A methionine on a surface loop, contacted by both chains of the starting antibody Fv, marked this site on a phosphoribosylpyrophosphate synthetase from Fulvivirga (possibly just one domain). All structures and binding effects described here were computed, not measured.

Target: MSTHNLKPLSEVIDDLKKKGFDTDFIYRDGKLHAMNKDKSYNAEDITIKEEYRFEGDSDPADMSILYAIVTSDGEKGSVVDTYGAESDTDLEEFLGHARYEA

Starting design: VH: QVQLVQSGAEVKKPGSSVKVSCKASGGTFSNDTIGWVRQAPGQGLEWVGSVVFINLFPNYARKFQGRVTITADKSSNIAYMELTSLRFEDTAVYYCARAENSDDDDSGSPHPNGMDVWGQGTTVTVSS VL: QSALTQPPSASGSPGQSVTISCTGTYNGIQEYGYVSWYQQHAGKVPKLMIFEVSKRPSGVPDRFSGSKSGNTASLTVSGLQAEDEADYYCSSFLRLLYKWVFGGGTKLTVL

Predicted starting complex, target first:
């Protein structure tokens, strides 16, 4: 798994869309939800394909990690884990139970 | 053409709660996101939160987290915003607004567009 | 501090062009992509003028145009008319958080 953080976050997302990773996922209350779809997933239903690491403009502690993921039923998309002011430690614990591409 | 009709003005005491409704007519919310935006007297627009109608998934501005609950009833096409522990600075006009999902392949996956349909606003006054 | 910064005011004479800027901060325009612009006349509800950076809804005159360069979005009002006097707000949809932010607003005065 490699870090691809030389591009702005918006460009990484656009590149992922071109590869078919176009579903937005948000973590809430123990599940990963596909936005604009009536579908949610447990961590074991998730395979993480790539990680992209980004730093904040003025504070490196404002790092974000974008995960490109595939679900067991074939949805492809992304979820972000934001450190600092938007941090979500429950998401980090959830992703600890996901599958990772070797 | 979808229209949004909001509940009437409210006068509330500090520490109380208010629940504002937003009903769609002339269409349904089905795949839309309903946002709640407030405007204090002489101030700018401030996003409070939203609900994605298809899965009833709410999102809130960090400032309101813990005091706001946004819900929706699919069968009646009504969205609700409840704000608790009211303060004097919560005095504002509260708007609901519809953001329709884009299905534009040029921009990639579906996402909410701009808020193109606005309710008439609900004035909430917090006064002792 | 607002995640989107607008000048508090702008002005122009009839027939001229005025450009209003909207500059993002961390997780702003460049990071999340989709900017909208709203016009609000005094005592009225906001009206969507531009979405997806540069697209106009049906019924919005083509003298309203939007663009983006780097971390700054711009609304340009050409052929300025008295009726364009209003408050203008930029907004960004923060796709990764599924949240919106608004700029502080710009009061446009037609001289």
């Amino acid at each position: 798994m490699s870090t691809h953080n030389l591009k702005p976050l918006s460009e990484v997302i656009d590149d992922l869309k071109k590869k078919g990773f176009d579903t937005d996922f948000i973590y809430r209350d123990g599940k990963l939800h596909a936005m604009n779809k009536d579908k949610s997933y447990n961590a074991e239903d998730i395979t993480i394909k790539e990680e992209y690491r980004f730093e904040g403009d003025s504070d490196p502690a404002d790092m974000s990690i974008l995960y490109a993921i595939v679900t067991s039923d074939g949805e492809k998309g992304s979820v972000v884990d934001t450190y600092g002011a938007e941090s979500d430690t429950d998401l980090e614990e959830f992703l600890g139970h996901a599958r990772y591409e070797a | 053409q979808v229209q949004l009709v909001q509940s009437g003005a409210e006068v509330k005491k500090p520490g109380s709660s208010v629940k504002v409704s937003c009903k769609a007519s002339g269409g349904t919310f089905s795949n839309d996101t309903i946002g709640w935006v407030r405007q204090a007297p002489g101030q700018g627009l401030e996003w409070v939160g939203s609900v994605v109608f298809i899965n009833l998934f709410p999102n809130y501005a960090r400032k309101f987290q813990g005091r706001v609950t946004i819900t929706a009833d699919k069968s009646s096409n009504i969205a609700y915003m409840e704000l608790t522990s009211l303060r004097f600075e919560d005095t504002a006009v509260y708007y609901c607004a519809r953001a329709e999902n884009s299905d534009d392949d040029d921009s990639g996956s579906p996402h909410p567009n701009g808020m193109d349909v606005w309710g008439q606003g609900t004035t909430v006054t917090v006064s002792s | 501090q607002s995640a989107l910064t607008q000048p508090p005011s702008a002005s122009g004479s009839p027939g001229q062009s005025v450009t209003i800027s909207c500059t993002g901060t961390y997780n702003g325009i460049q990071e999340y992509g989709y900017v909208s612009w709203y016009q609000q006349h005094a005592g009225k509800v906001p009206k969507l003028m531009i979405f997806e950076v540069s697209k106009r809804p049906s019924g919005v005159p083509d003298r309203f145009s939007g663009s983006k360069s780097g971390n700054t979005a711009s609304l340009t009002v050409s052929g300025l008319q008295a009726e364009d006097e209003a408050d203008y707000y930029c907004s960004s949809f923060l796709r990764l958080l599924y949240k919106w932010v608004f700029g502080g607003g710009t009061k446009l005065t037609v001289l």

That methionine was M35. Antibody residues are labelled heavy or light and numbered sequentially along each chain; unlabelled residues are the target's. Each trial was compared with the working design, the best so far.

Trial 1 combined heavy V52T and heavy G108D. The valine had rested against M35, while the glycine had no steady contact. The modelled interaction got weaker. The threonine lost M35, the aspartate only grazed K17, and two hydrogen bonds to K17 disappeared. A polar threonine may have suited the greasy methionine less well.

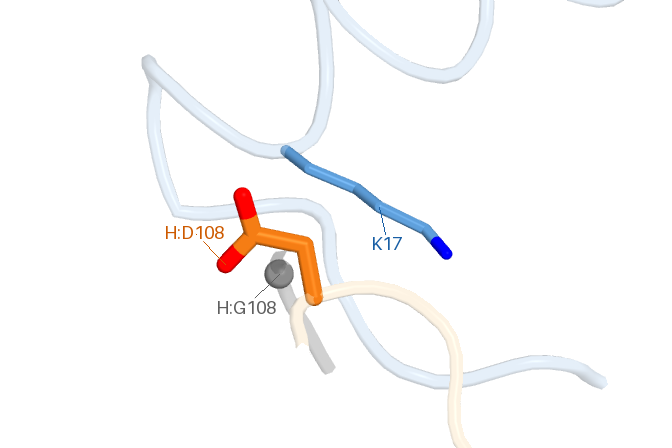
Heavy G108D beside K17, with the old side chain gray, the new one orange and target residues blue. Throughout, dashed lines are the polar contacts of just the one model drawn; a bond that most other predictions lack is treated as absent in the text.

Trial 2 made heavy I54L and light Y98F. The isoleucine had touched N36 and K37; the tyrosine had lain against I26 and M35 and hydrogen-bonded to N36. The pair was predicted to be very harmful, and no reliable binding arrangement emerged. The missing hydroxyl or the altered branching could have been responsible.

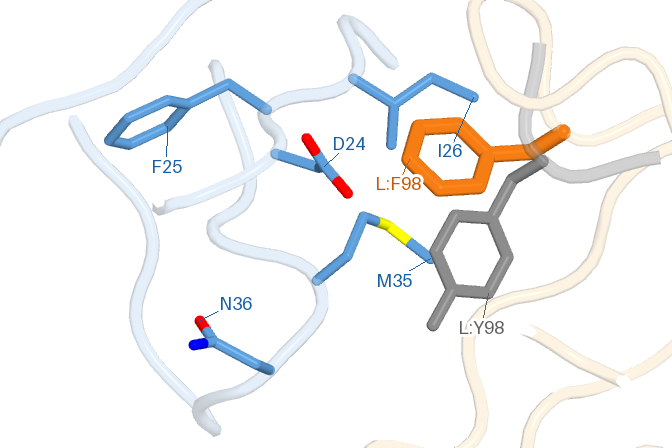
Light Y98F with D24, F25, I26, M35 and N36.

Trial 3 introduced heavy N101Y, replacing a hydrogen-bond partner of N36, and heavy G108R, at the glycine without steady contacts. This variant came out ahead in the prediction and became the working design. The tyrosine leaned on N36, while the arginine formed a salt bridge with D14 and a backbone hydrogen bond to K17. The antibody shifted, adding salt bridges from heavy K74 to D38 and heavy D103 to K17. Broader packing and complementary charges probably both contributed.

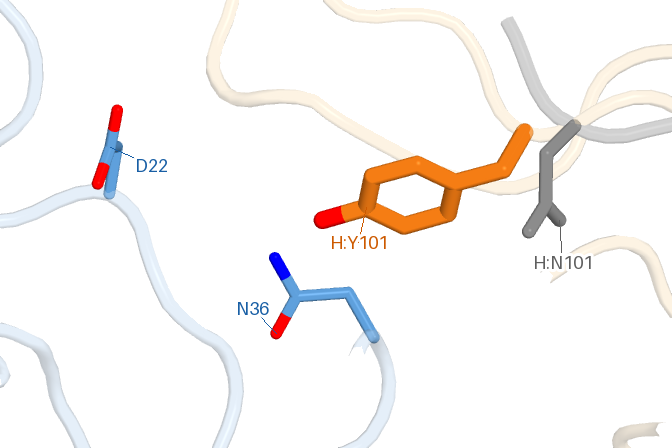
Heavy N101Y with D22 and N36.

In trial 4, heavy F57Y changed a ring nestled among I26, R28, H33 and M35, and light Y32V changed one touching L9. The modelled interaction got much weaker. The new tyrosine kept only R28 and H33, the valine had no steady partner, and the antibody moved, losing the salt bridges from heavy K74 and heavy D103. Perhaps the hydroxyl fitted the patch poorly, or the valine was too short.

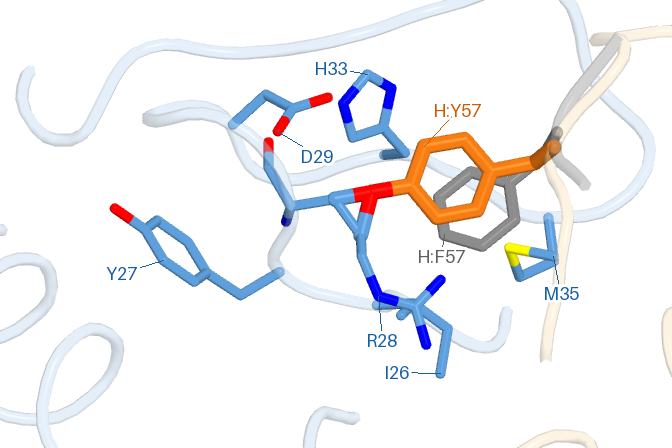
Heavy F57Y with I26, Y27, R28, D29, H33 and M35.

Trial 5 paired heavy S109L with light R95T. Both original residues had touched I13; the serine's backbone also bonded to D14, and the arginine formed a salt bridge with D24. These substitutions were expected to hurt badly, and the complex could not be modelled with confidence. Threonine could not replace the arginine's charge, and leucine may have crowded the helix.

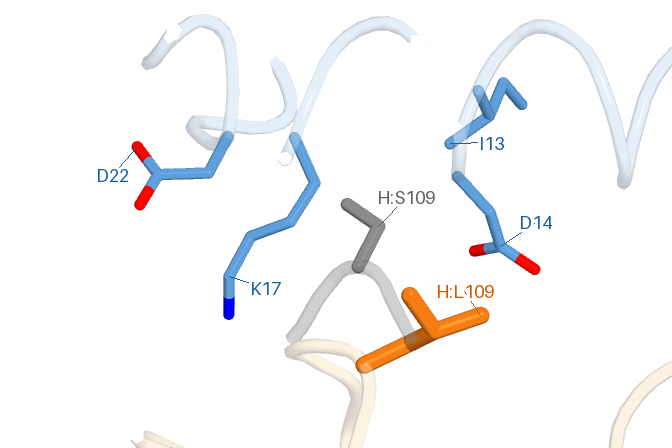
Heavy S109L, laid onto the earlier design's pose, with I13, D14, K17 and D22.

Trial 6 tested heavy N55L and light Y32D. The asparagine had hydrogen-bonded to the backbone of A34 and K37, and the tyrosine had contacted L9. The variant fell far behind in the prediction, with no dependable placement. Leucine's side chain cannot make those bonds, and aspartate was probably a poor neighbor for hydrophobic L9.

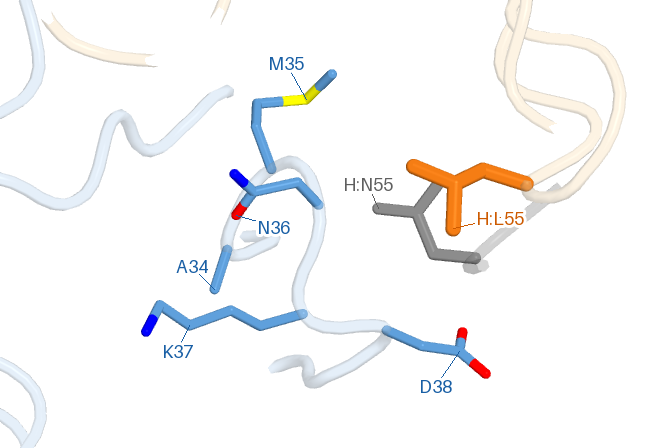
Heavy N55L with A34, M35, N36, K37 and D38.

Trial 7 brought heavy P58D and heavy S107D. The proline's backbone had bonded to R28, and the serine had just brushed D14. The modelled interaction got stronger, and both substitutions joined the working design. Heavy D58 kept the backbone bond and added a salt bridge with R28, whereas heavy D107 only skimmed D14 and K18. The salt bridge seemed the likelier cause, though neither change was tested alone.

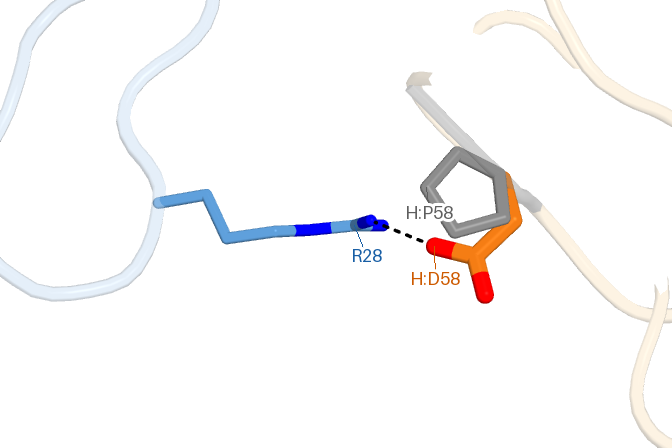
Heavy P58D beside R28.

Trial 8 made heavy D107H, at that marginal contact with D14 and K18, and heavy R108N, at the salt bridge to D14. Together they were predicted to be harmful. The histidine remained peripheral, and the asparagine made a backbone bond to K17 but could not pair charges with D14, which plausibly explained the setback.

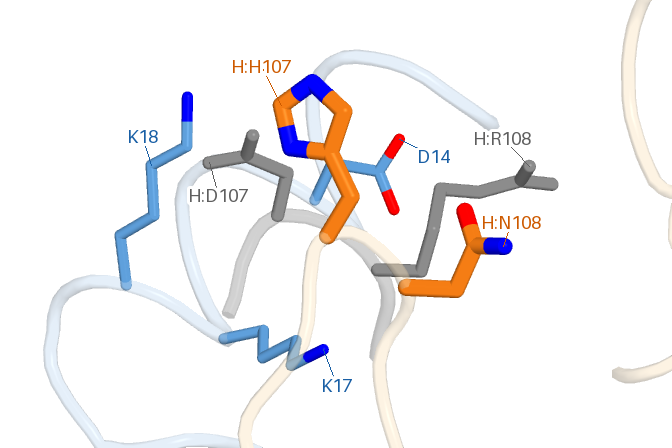
Heavy R108N and heavy D107H with D14, K17 and K18.

In trial 9, heavy I54E replaced a contact with K37, and heavy D58W replaced the charge partner of R28. This design came out far behind in the prediction. The glutamate found no steady partner, despite the lysine nearby. The tryptophan lay against R28 and kept the backbone bond, but the antibody shifted and lost hydrogen bonds to A34 and N36. Added bulk apparently did not compensate for these losses and the missing salt bridge.

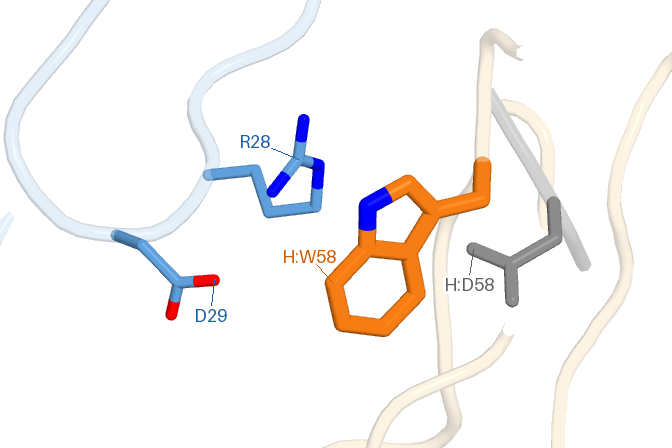
Heavy D58W with R28 and D29.

Trial 10 combined light Y34T and light L96T. The tyrosine had scarcely reached D14, while the leucine had touched L9 and V80. The changes were predicted to be harmless but no real gain, so the working design stayed. Light T34 had no steady contact, and light T96 retained V80 alone, suggesting that neither large side chain was essential.

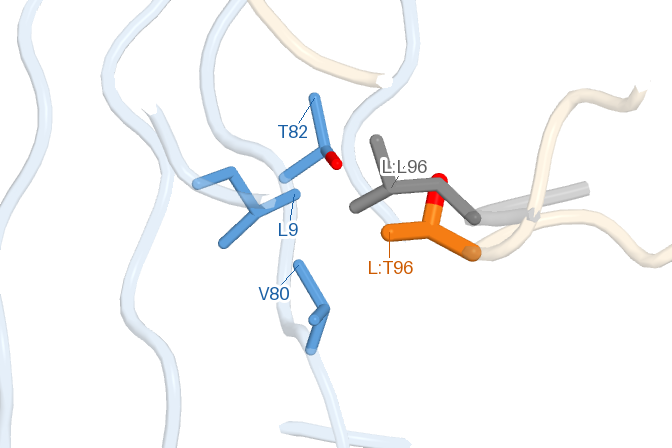
Light L96T with L9, V80 and T82.

Trial 11 applied heavy F57D to the ring among I26, R28, H33 and M35, and light L96D to the leucine against L9 and V80. The pair was expected to hurt greatly, and no trustworthy complex resulted. Burying carboxylates against largely nonpolar surfaces costs them their water, a likely problem at either position.

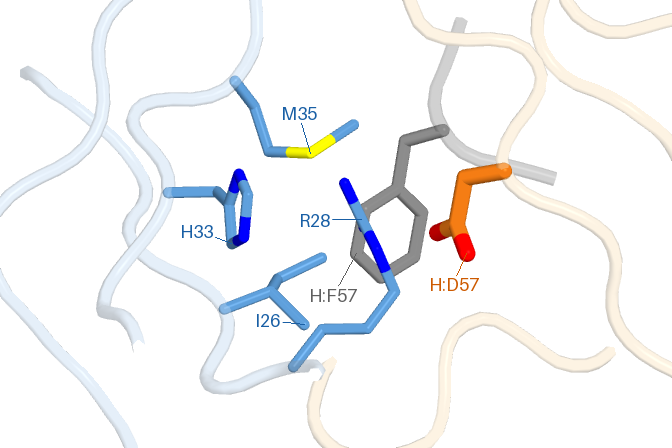
Heavy F57D with I26, R28, H33 and M35.

Trial 12 made heavy Y101L and light Y26F, at tyrosines touching N36 and D59 respectively. The modelled interaction weakened sharply. The leucine still reached N36, but heavy N31 lost its hold there, and the phenylalanine left D59. Either tyrosine may have been steadying its surroundings.

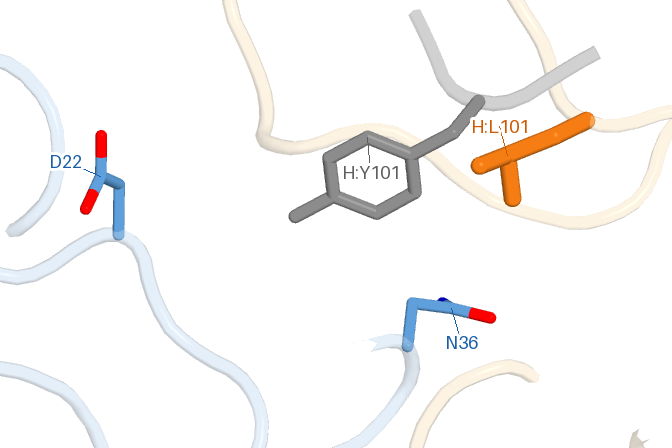
Heavy Y101L with D22 and N36.

Trial 13 coupled heavy Y101N, at the N36 contact, with heavy D106A, at a residue lightly touching K17 and K18. The prediction put it well behind. The alanine stayed marginal, the restored asparagine had no steady contact, and heavy N31 again let go of N36. That repeated loss suggested the tyrosine supported this corner of the interface.

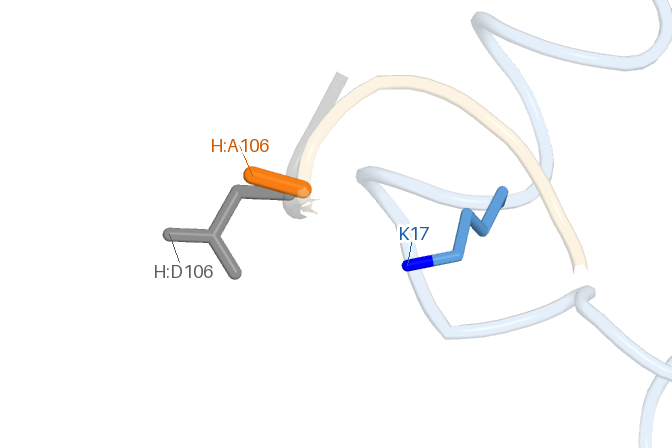
Heavy D106A beside K17.

Trial 14 joined heavy N55P and heavy R108T, replacing partners of the A34 backbone and D14 respectively. They were predicted to be strongly harmful. The proline settled against H33 and M35, and the threonine's backbone bonded to K17, but the salt bridges to D14 and D38 vanished. The new packing probably could not repay the lost polar contacts.

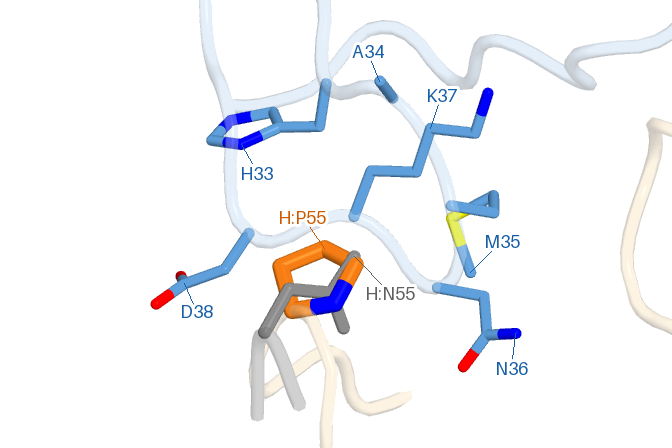
Heavy N55P with H33, A34, M35, N36, K37 and D38.

The best design was that of trial 7, carrying heavy P58D, N101Y, S107D and G108R. It came out far ahead of the start in the prediction, with a confidently modelled interface.

Final design: VH: QVQLVQSGAEVKKPGSSVKVSCKASGGTFSNDTIGWVRQAPGQGLEWVGSVVFINLFDNYARKFQGRVTITADKSSNIAYMELTSLRFEDTAVYYCARAEYSDDDDDRSPHPNGMDVWGQGTTVTVSS VL: QSALTQPPSASGSPGQSVTISCTGTYNGIQEYGYVSWYQQHAGKVPKLMIFEVSKRPSGVPDRFSGSKSGNTASLTVSGLQAEDEADYYCSSFLRLLYKWVFGGGTKLTVL

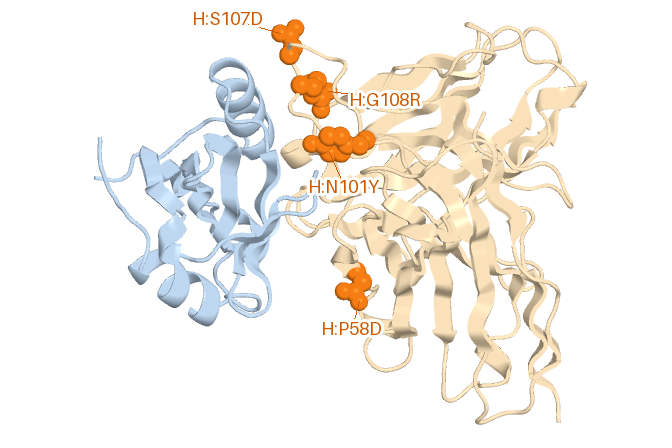
The final complex, with the target pale blue, the binder pale orange and side chains differing from the start as orange spheres.

Because substitutions came in pairs, the preferences of single positions remained inferences. The predictions favored a hydrophobic, aromatic core: phenylalanine at heavy 57 and tyrosine at light 98, both over I26 and M35. Around it they favored matched charges, with aspartate at heavy 58 for R28, arginine at heavy 108 for D14 and arginine at light 95 for D24. The target's M35 loop was best served by asparagine at heavy 55, bonding to its backbone, and tyrosine at heavy 101 against N36. Threonine was tolerated at light 34 and light 96. The changes to avoid, by these predictions, were placing acids against hydrophobic patches, replacing the interface's main aromatic rings, and trading salt bridges or backbone-directed hydrogen bonds for nonpolar bulk.